# Designing a minibinder for a bacterial methyltransferase domain-containing protein

Target sequence: MLNPSLSAGARQEQARWNERYQQSTSAPQPCRVLQENRHLLPRTGTALDLACGLGGNAYFLAAQGLETWAWDISDVAIDRVRQTAQQRGLLIHADIRDVAANPPAPVSFDVIVVSRFLDRGLTSALIEALKPNGRLYYQTFIKQAPEDVGPKEDQFRLDAQELLNMFRPLRILVYREEAQVGDLTSGWRNEALLVGQKEP

Starting binder: MVKISVIPDDDFVVLDSFQADPKDPEKTFEKGLKLVEKFKGEPISIIIYSDDKEQAKALRDAFKAKGLKAYVQELDGN

Every structure and every change in binding described here is a computational prediction, unconfirmed by measurement.

## Trial 1: D11Y, F12W, D16Y

What do the aromatic substitutions D11Y, F12W and D16Y do? They are expected to reduce affinity greatly, so the starting design remains the incumbent, the best so far. In its first loop, Asp11 forms a salt bridge with target Arg20, and Phe12 rests against target Trp17, Arg116 and Phe141. Asp16, in strand 2, only grazes the target. The variant cannot be placed reliably; lost charge and added bulk are both plausible causes.

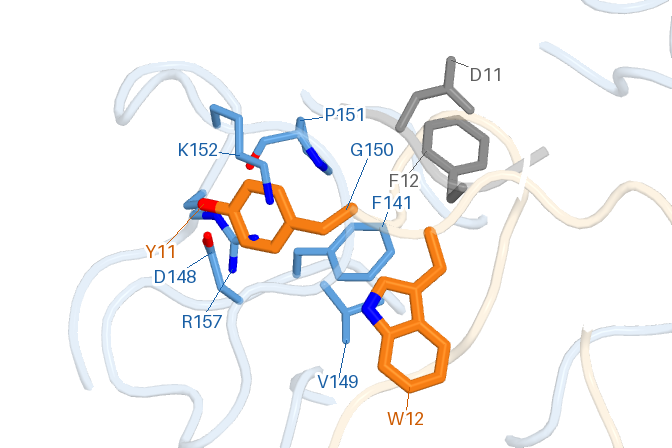
D11Y and F12W, overlaid on the earlier pose near target Phe141 and Asp148 to Lys152, with old side chains gray, new ones orange and target residues blue. Each close-up shows one of several predicted models, with close polar atoms joined by dashes; the description keeps to bonds found in a majority of the models.

## Trial 2: D9M, F12M, N78Q

How do the loop mutations D9M, F12M and N78Q fare? The set is computed to be unfavorable and is dropped. Binder Asp9 makes a backbone hydrogen bond to target Lys152, while Asp9's fellow loop residue Phe12 supplies a rigid ring that methionine lacks. Asn78 has no lasting contact. With the variant's binding position uncertain, the cause is unclear.

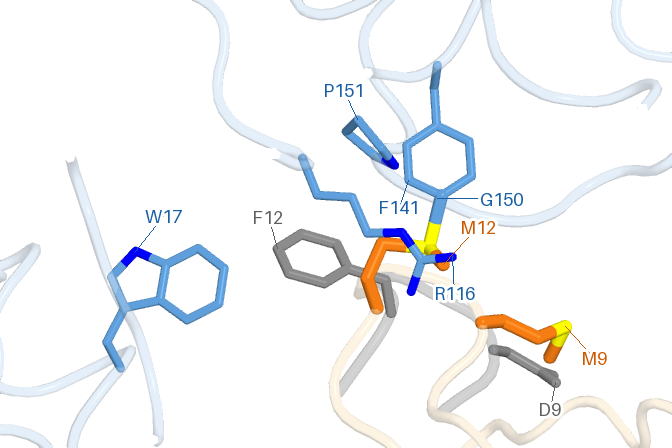
F12M and D9M beside target Trp17, Arg116, Phe141, Gly150 and Pro151.

## Trial 3: L15V, K53L

What follows from L15V in strand 2 and K53L in helix 2? Affinity is expected to fall sharply, and the incumbent stays. Binder Leu15 lies against target Gln23 and hydrogen bonds through its backbone to Thr25. Binder Lys53 hydrogen bonds to target Ser186. Valine shortens the first side chain and leucine removes the second's polar tip, but no dependable pose emerges to show which matters.

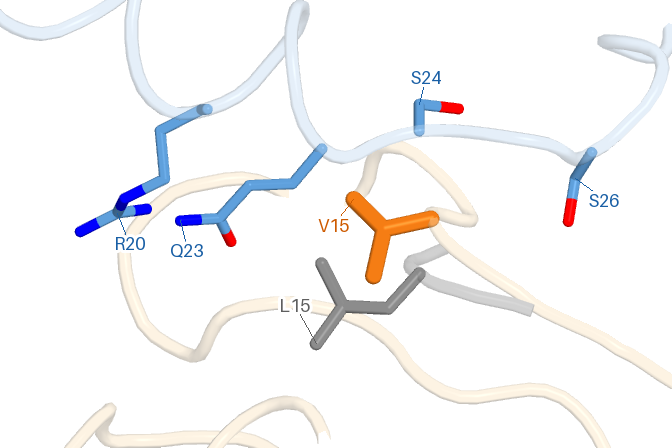
L15V near target Arg20, Gln23, Ser24 and Ser26.

## Trial 4: D10I, D11A, Y71F

What happens with D10I and D11A in the first loop and Y71F in strand 4? The combination is computed to be strongly unfavorable and is discarded. Both binder aspartates pair with target Arg20, and Tyr71 sits against target Glu147 and Val149. The variant has no well-defined placement, possibly because neither isoleucine nor alanine can complement the arginine's charge.

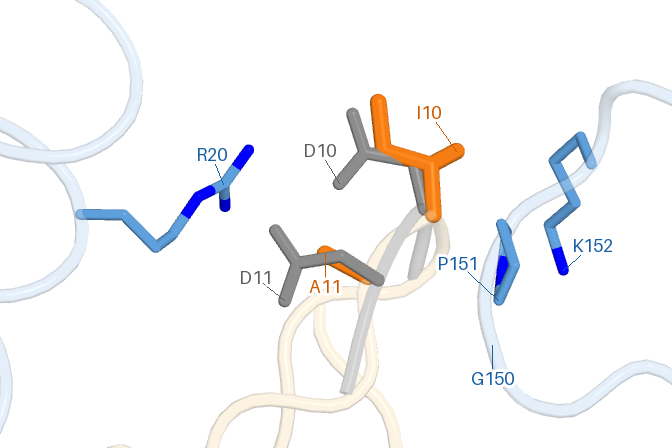
D10I and D11A, overlaid on the earlier pose near target Arg20, Gly150, Pro151 and Lys152.

## Trial 5: P8A, V14T, Y71F

And Y71F alongside P8A in strand 1 and V14T in the first loop? This set is expected to enhance affinity greatly and becomes the incumbent. All three binder positions keep their partners: Ala8 meets target Arg20, Thr14 meets Ser24 and Ser26, and Phe71 meets Glu147 and Val149.

The changes lie nearby. Binder Asp9 trades its bond to target Lys152 for a backbone bond with Gly150, Asp10 moves from Arg20 to Lys152, and Phe12 exchanges Trp17 for Val149. Removing proline's constraint may let the loop settle differently, though no mutation is isolated.

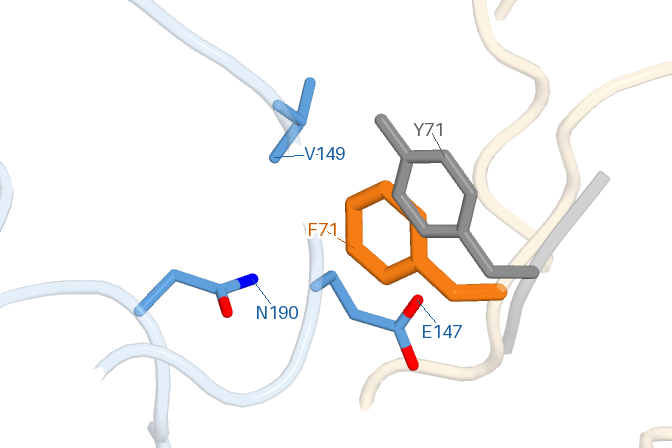
Y71F beside target Glu147, Val149 and Asn190.

## Trial 6: K38L, F71Y, L75W

Where does the reversal F71Y lead when joined by K38L and L75W? It is computed to be unfavorable in this company, and all three are dropped. Binder Tyr71 keeps the ring's contacts, and loop residue Trp75 keeps Leu75's backbone bond to target Arg32. In helix 1, Leu38 loses Lys38's faint touch on target Thr25. Binder Gln73 also loses a hydrogen bond to the backbone of target Gly187, but these small differences explain little.

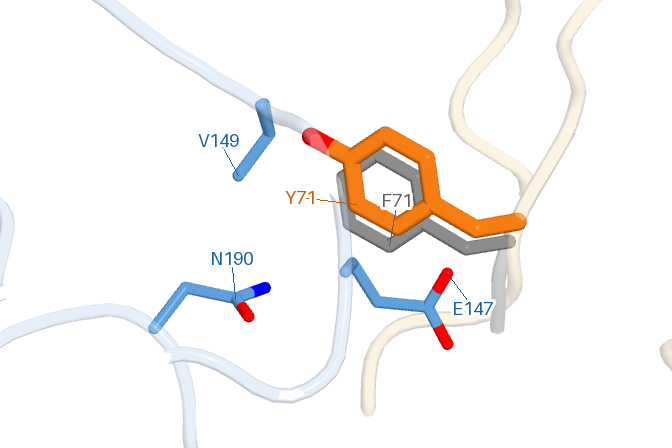
F71Y beside target Glu147, Val149 and Asn190.

## Trial 7: I7Y, D16L, D76A

What is the effect of I7Y, D16L and D76A? A large reduction in affinity is expected, leaving the incumbent in place. Binder Asp16 now hydrogen bonds to target Thr25, and loop residue Asp76 to Gln35; leucine and alanine merely brush these partners. In strand 1, Tyr7 grazes target Arg116 where Ile7 grazed Val149. Binder Asp9 also loses its bond with target Gly150. The missing polar contacts probably outweigh some new packing by binder Phe12 and Phe71.

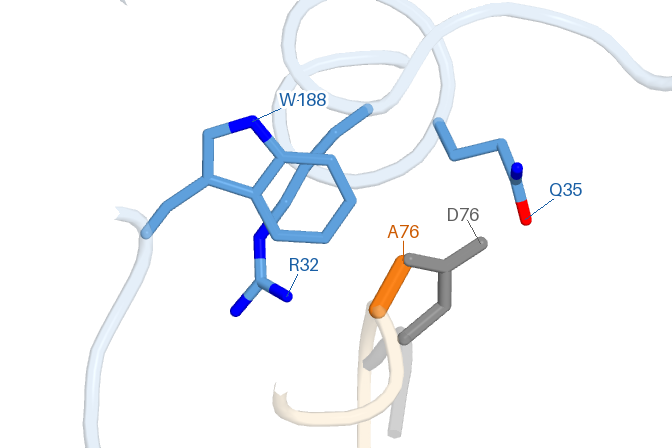
D76A near target Arg32, Gln35 and Trp188.

## Trial 8: F12G, K53L

How does F12G fare together with K53L? The pair is computed to be favorable and is carried forward. Binder Phe12 had leaned on target Arg116, Phe141 and Val149, whereas Gly12 makes a backbone hydrogen bond to Arg116. Glycine may give the loop the room and flexibility to do so. Leu53 gives up Lys53's salt bridge with target Asp183 and bond to Ser186, and just reaches Thr185. Since K53L also appears in the unfavorable trial 3, its own contribution is uncertain.

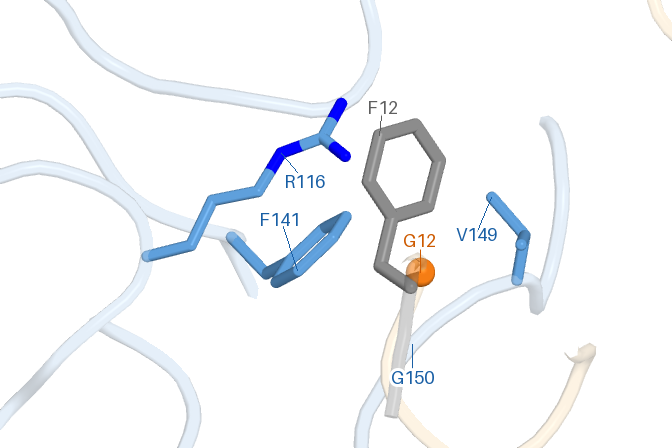
F12G near target Arg116, Phe141, Val149 and Gly150.

## Trial 9: I7V, D9T, Y49Q

What comes of I7V, D9T and Y49Q? They are expected to enhance affinity, giving a new incumbent. Binder Asp9 had a salt bridge with target Lys152 but sat close to the like-charged Asp148. Neutral Thr9 rests against Asp148 and keeps the backbone bond with Gly150, while binder Asp10 pairs with Lys152. Relief of repulsion is a plausible contributor, if the replacement also fits the loop.

Val7 retains Ile7's contact with target Val149. In strand 3, Gln49 skims target Trp188, where Tyr49 had no stable partner. Binder Glu74 gains packing on Trp188 and now meets Gly187 backbone to backbone.

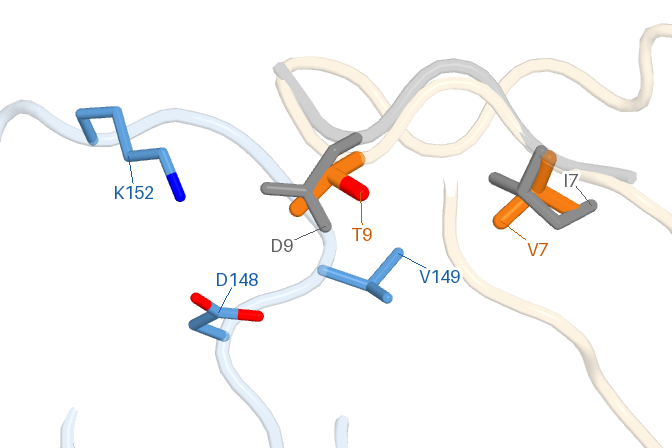
D9T and I7V near target Asp148, Val149 and Lys152.

## Trial 10: Q49R, L53E, F71V

What about Q49R, L53E and F71V? These are computed to be highly unfavorable, and none is kept. In the incumbent, Gln49 lies at the edge of target Trp188, Leu53 against Thr185, and Phe71 against Glu147 and Val149. The variant's placement is unresolved. Valine may be too small to replace the ring, or the added charges may suit their surroundings poorly.

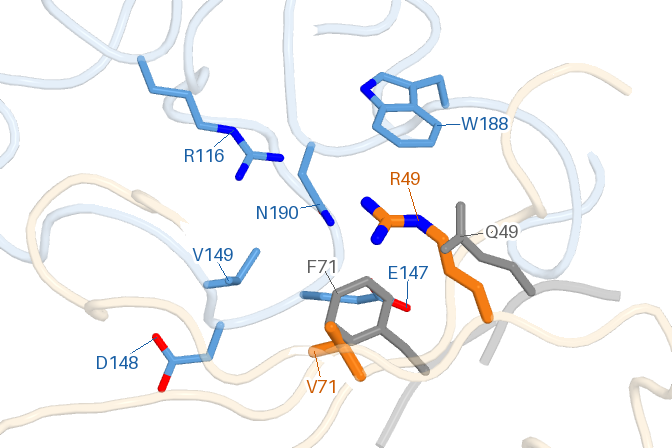
F71V and Q49R near target Arg116, Glu147 to Val149, Trp188 and Asn190.

## Trial 11: T9V, D10N, E74H

How do the loop mutations T9V, D10N and E74H turn out? Affinity is expected to drop steeply, so the incumbent stands. Binder Asp10 forms a salt bridge with target Lys152, and Glu74 bridges to Arg32 and Arg176. Asparagine and histidine lack the negative charge for these pairings, while valine removes Thr9's hydroxyl near target Asp148. Any of these could matter, as the model finds no trustworthy arrangement.

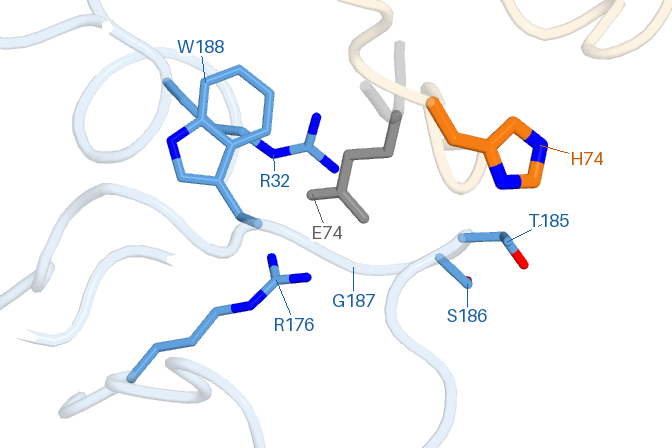
E74H near target Arg32, Arg176 and Thr185 to Trp188.

## Trial 12: T9H, D11E, E42F

What do T9H, D11E and E42F do to binding? They are computed to be very unfavorable and are set aside. Binder His9 reaches target Arg116, Phe141 and Val149 but loses the Gly150 backbone bond. Glu11 keeps the Arg20 salt bridge and adds one with target Arg16. In another loop, Phe42 replaces Glu42's polar bonds to target Arg20 and Gln23 with packing on Glu19 and Arg20. Binder Val7, Ala8 and Asp10 lose their former contacts, suggesting that the new ones come at the cost of the loop's fit.

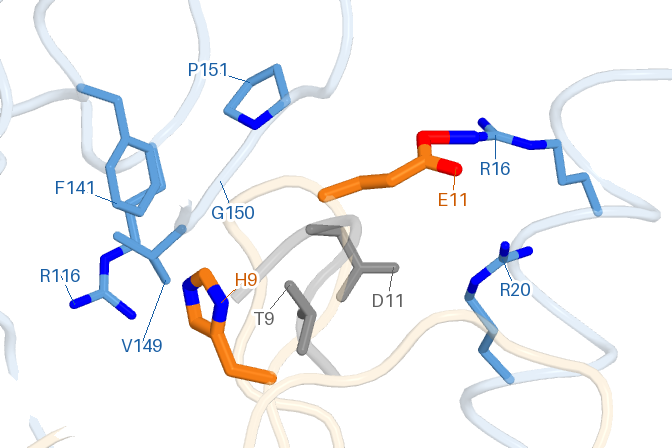
D11E and T9H near target Arg16, Arg20, Arg116, Phe141 and Val149 to Pro151.

## Trial 13: D11E, L15V, L75F

And D11E combined with L15V and L75F? This variant is expected to reduce affinity substantially and is not retained. The binder shifts on the target. Glu11 leaves Asp11's partners, target Trp17 and Arg20, for Arg16, Pro151 and Lys152. Val15 bonds to target Ser24 instead of Thr25, and Phe75 loses the backbone bond to Arg32. Even conservative mutations, taken together, seem able to upset the alignment.

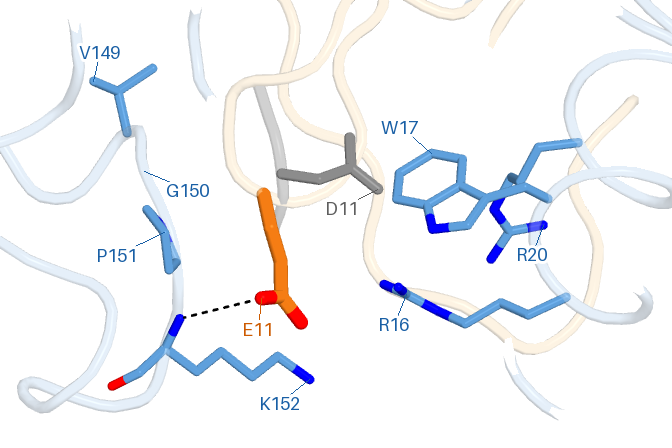
D11E near target Arg16, Trp17, Arg20 and Val149 to Lys152.

## Trial 14: D10G, F39W

What results from D10G and F39W? The pair is computed to be markedly unfavorable, and the incumbent is unchanged. Glycine removes the binder carboxylate that pairs with target Lys152. Tryptophan enlarges helix 1 residue Phe39, which lightly touches target Gln23 and Thr25. No convincing complex is predicted, though the loss fits the other sets that remove Asp10's charge.

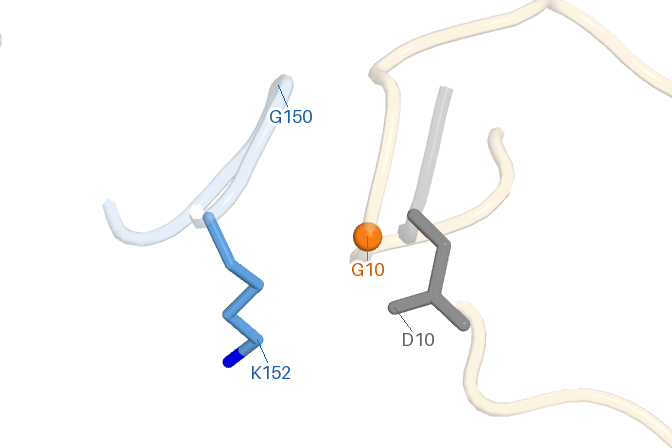
D10G near target Gly150 and Lys152.

## Trial 15: T9P, G12D, L53K

How do T9P, G12D and L53K compare with the incumbent? They are expected to reduce affinity greatly and are dropped. Binder Pro9 keeps the Gly150 bond but loses contact with target Asp148. Asp12 replaces the backbone bond to target Arg116 with a salt bridge and packing, and Lys53 leaves Thr185 to bond with Ser186. Meanwhile, binder Val7 loses target Val149, and Glu74 and Asp76 lose backbone bonds to Gly187 and Arg32. These wider losses may outweigh the new charge pair.

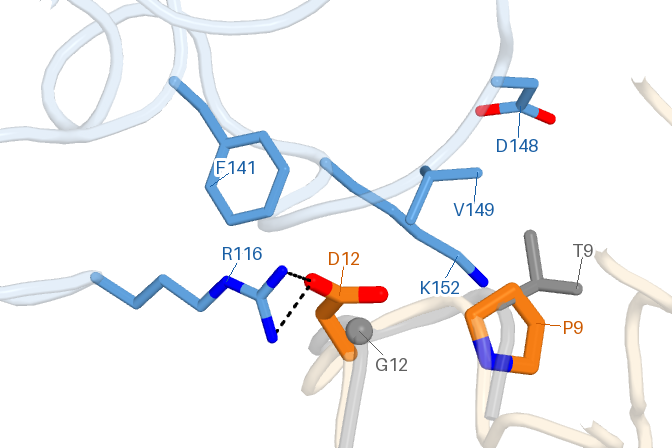
G12D and T9P near target Arg116, Phe141, Asp148, Val149 and Lys152.

## What this target wants from a binder

The best design comes from trial 9. It carries I7V, P8A, D9T, F12G, V14T, Y49Q, K53L and Y71F, has a confidently modelled interface, and is expected to bind much more strongly than the start.

Final binder: MVKISVVATDDGVTLDSFQADPKDPEKTFEKGLKLVEKFKGEPISIIIQSDDLEQAKALRDAFKAKGLKAFVQELDGN

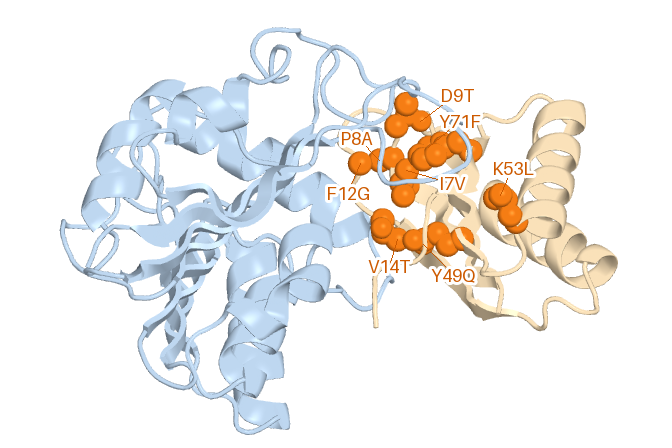
The final complex, with the target pale blue, the binder pale orange and side chains that differ from the start as orange spheres.

Because mutations come in sets, single-position preferences are inferences. The predictions favor compact side chains along binder residues 7 to 12: Val7 against target Val149, Ala8 against Arg20, neutral Thr9 beside Asp148, and Gly12 with its backbone bonded to Arg116. Thr14 and Leu15 add backbone bonds to target Ser24 and Thr25, supported by Asp16.

They also favor acids facing the target's basic residues: binder Asp10 at Lys152, Asp11 and Glu42 at Arg20, and Glu74 at Arg32 and Arg176. Binder Phe71 offers a ring to target Glu147 and Val149, Leu53 rests on Thr185, and the backbone of Leu75 and Asp76 holds Arg32.

The predictions argue against neutralizing these acids, lengthening Asp11, shortening Leu15, or putting bulky replacements at binder positions 9, 12 and 75. An added salt bridge is not enough when the established packing and backbone bonds give way.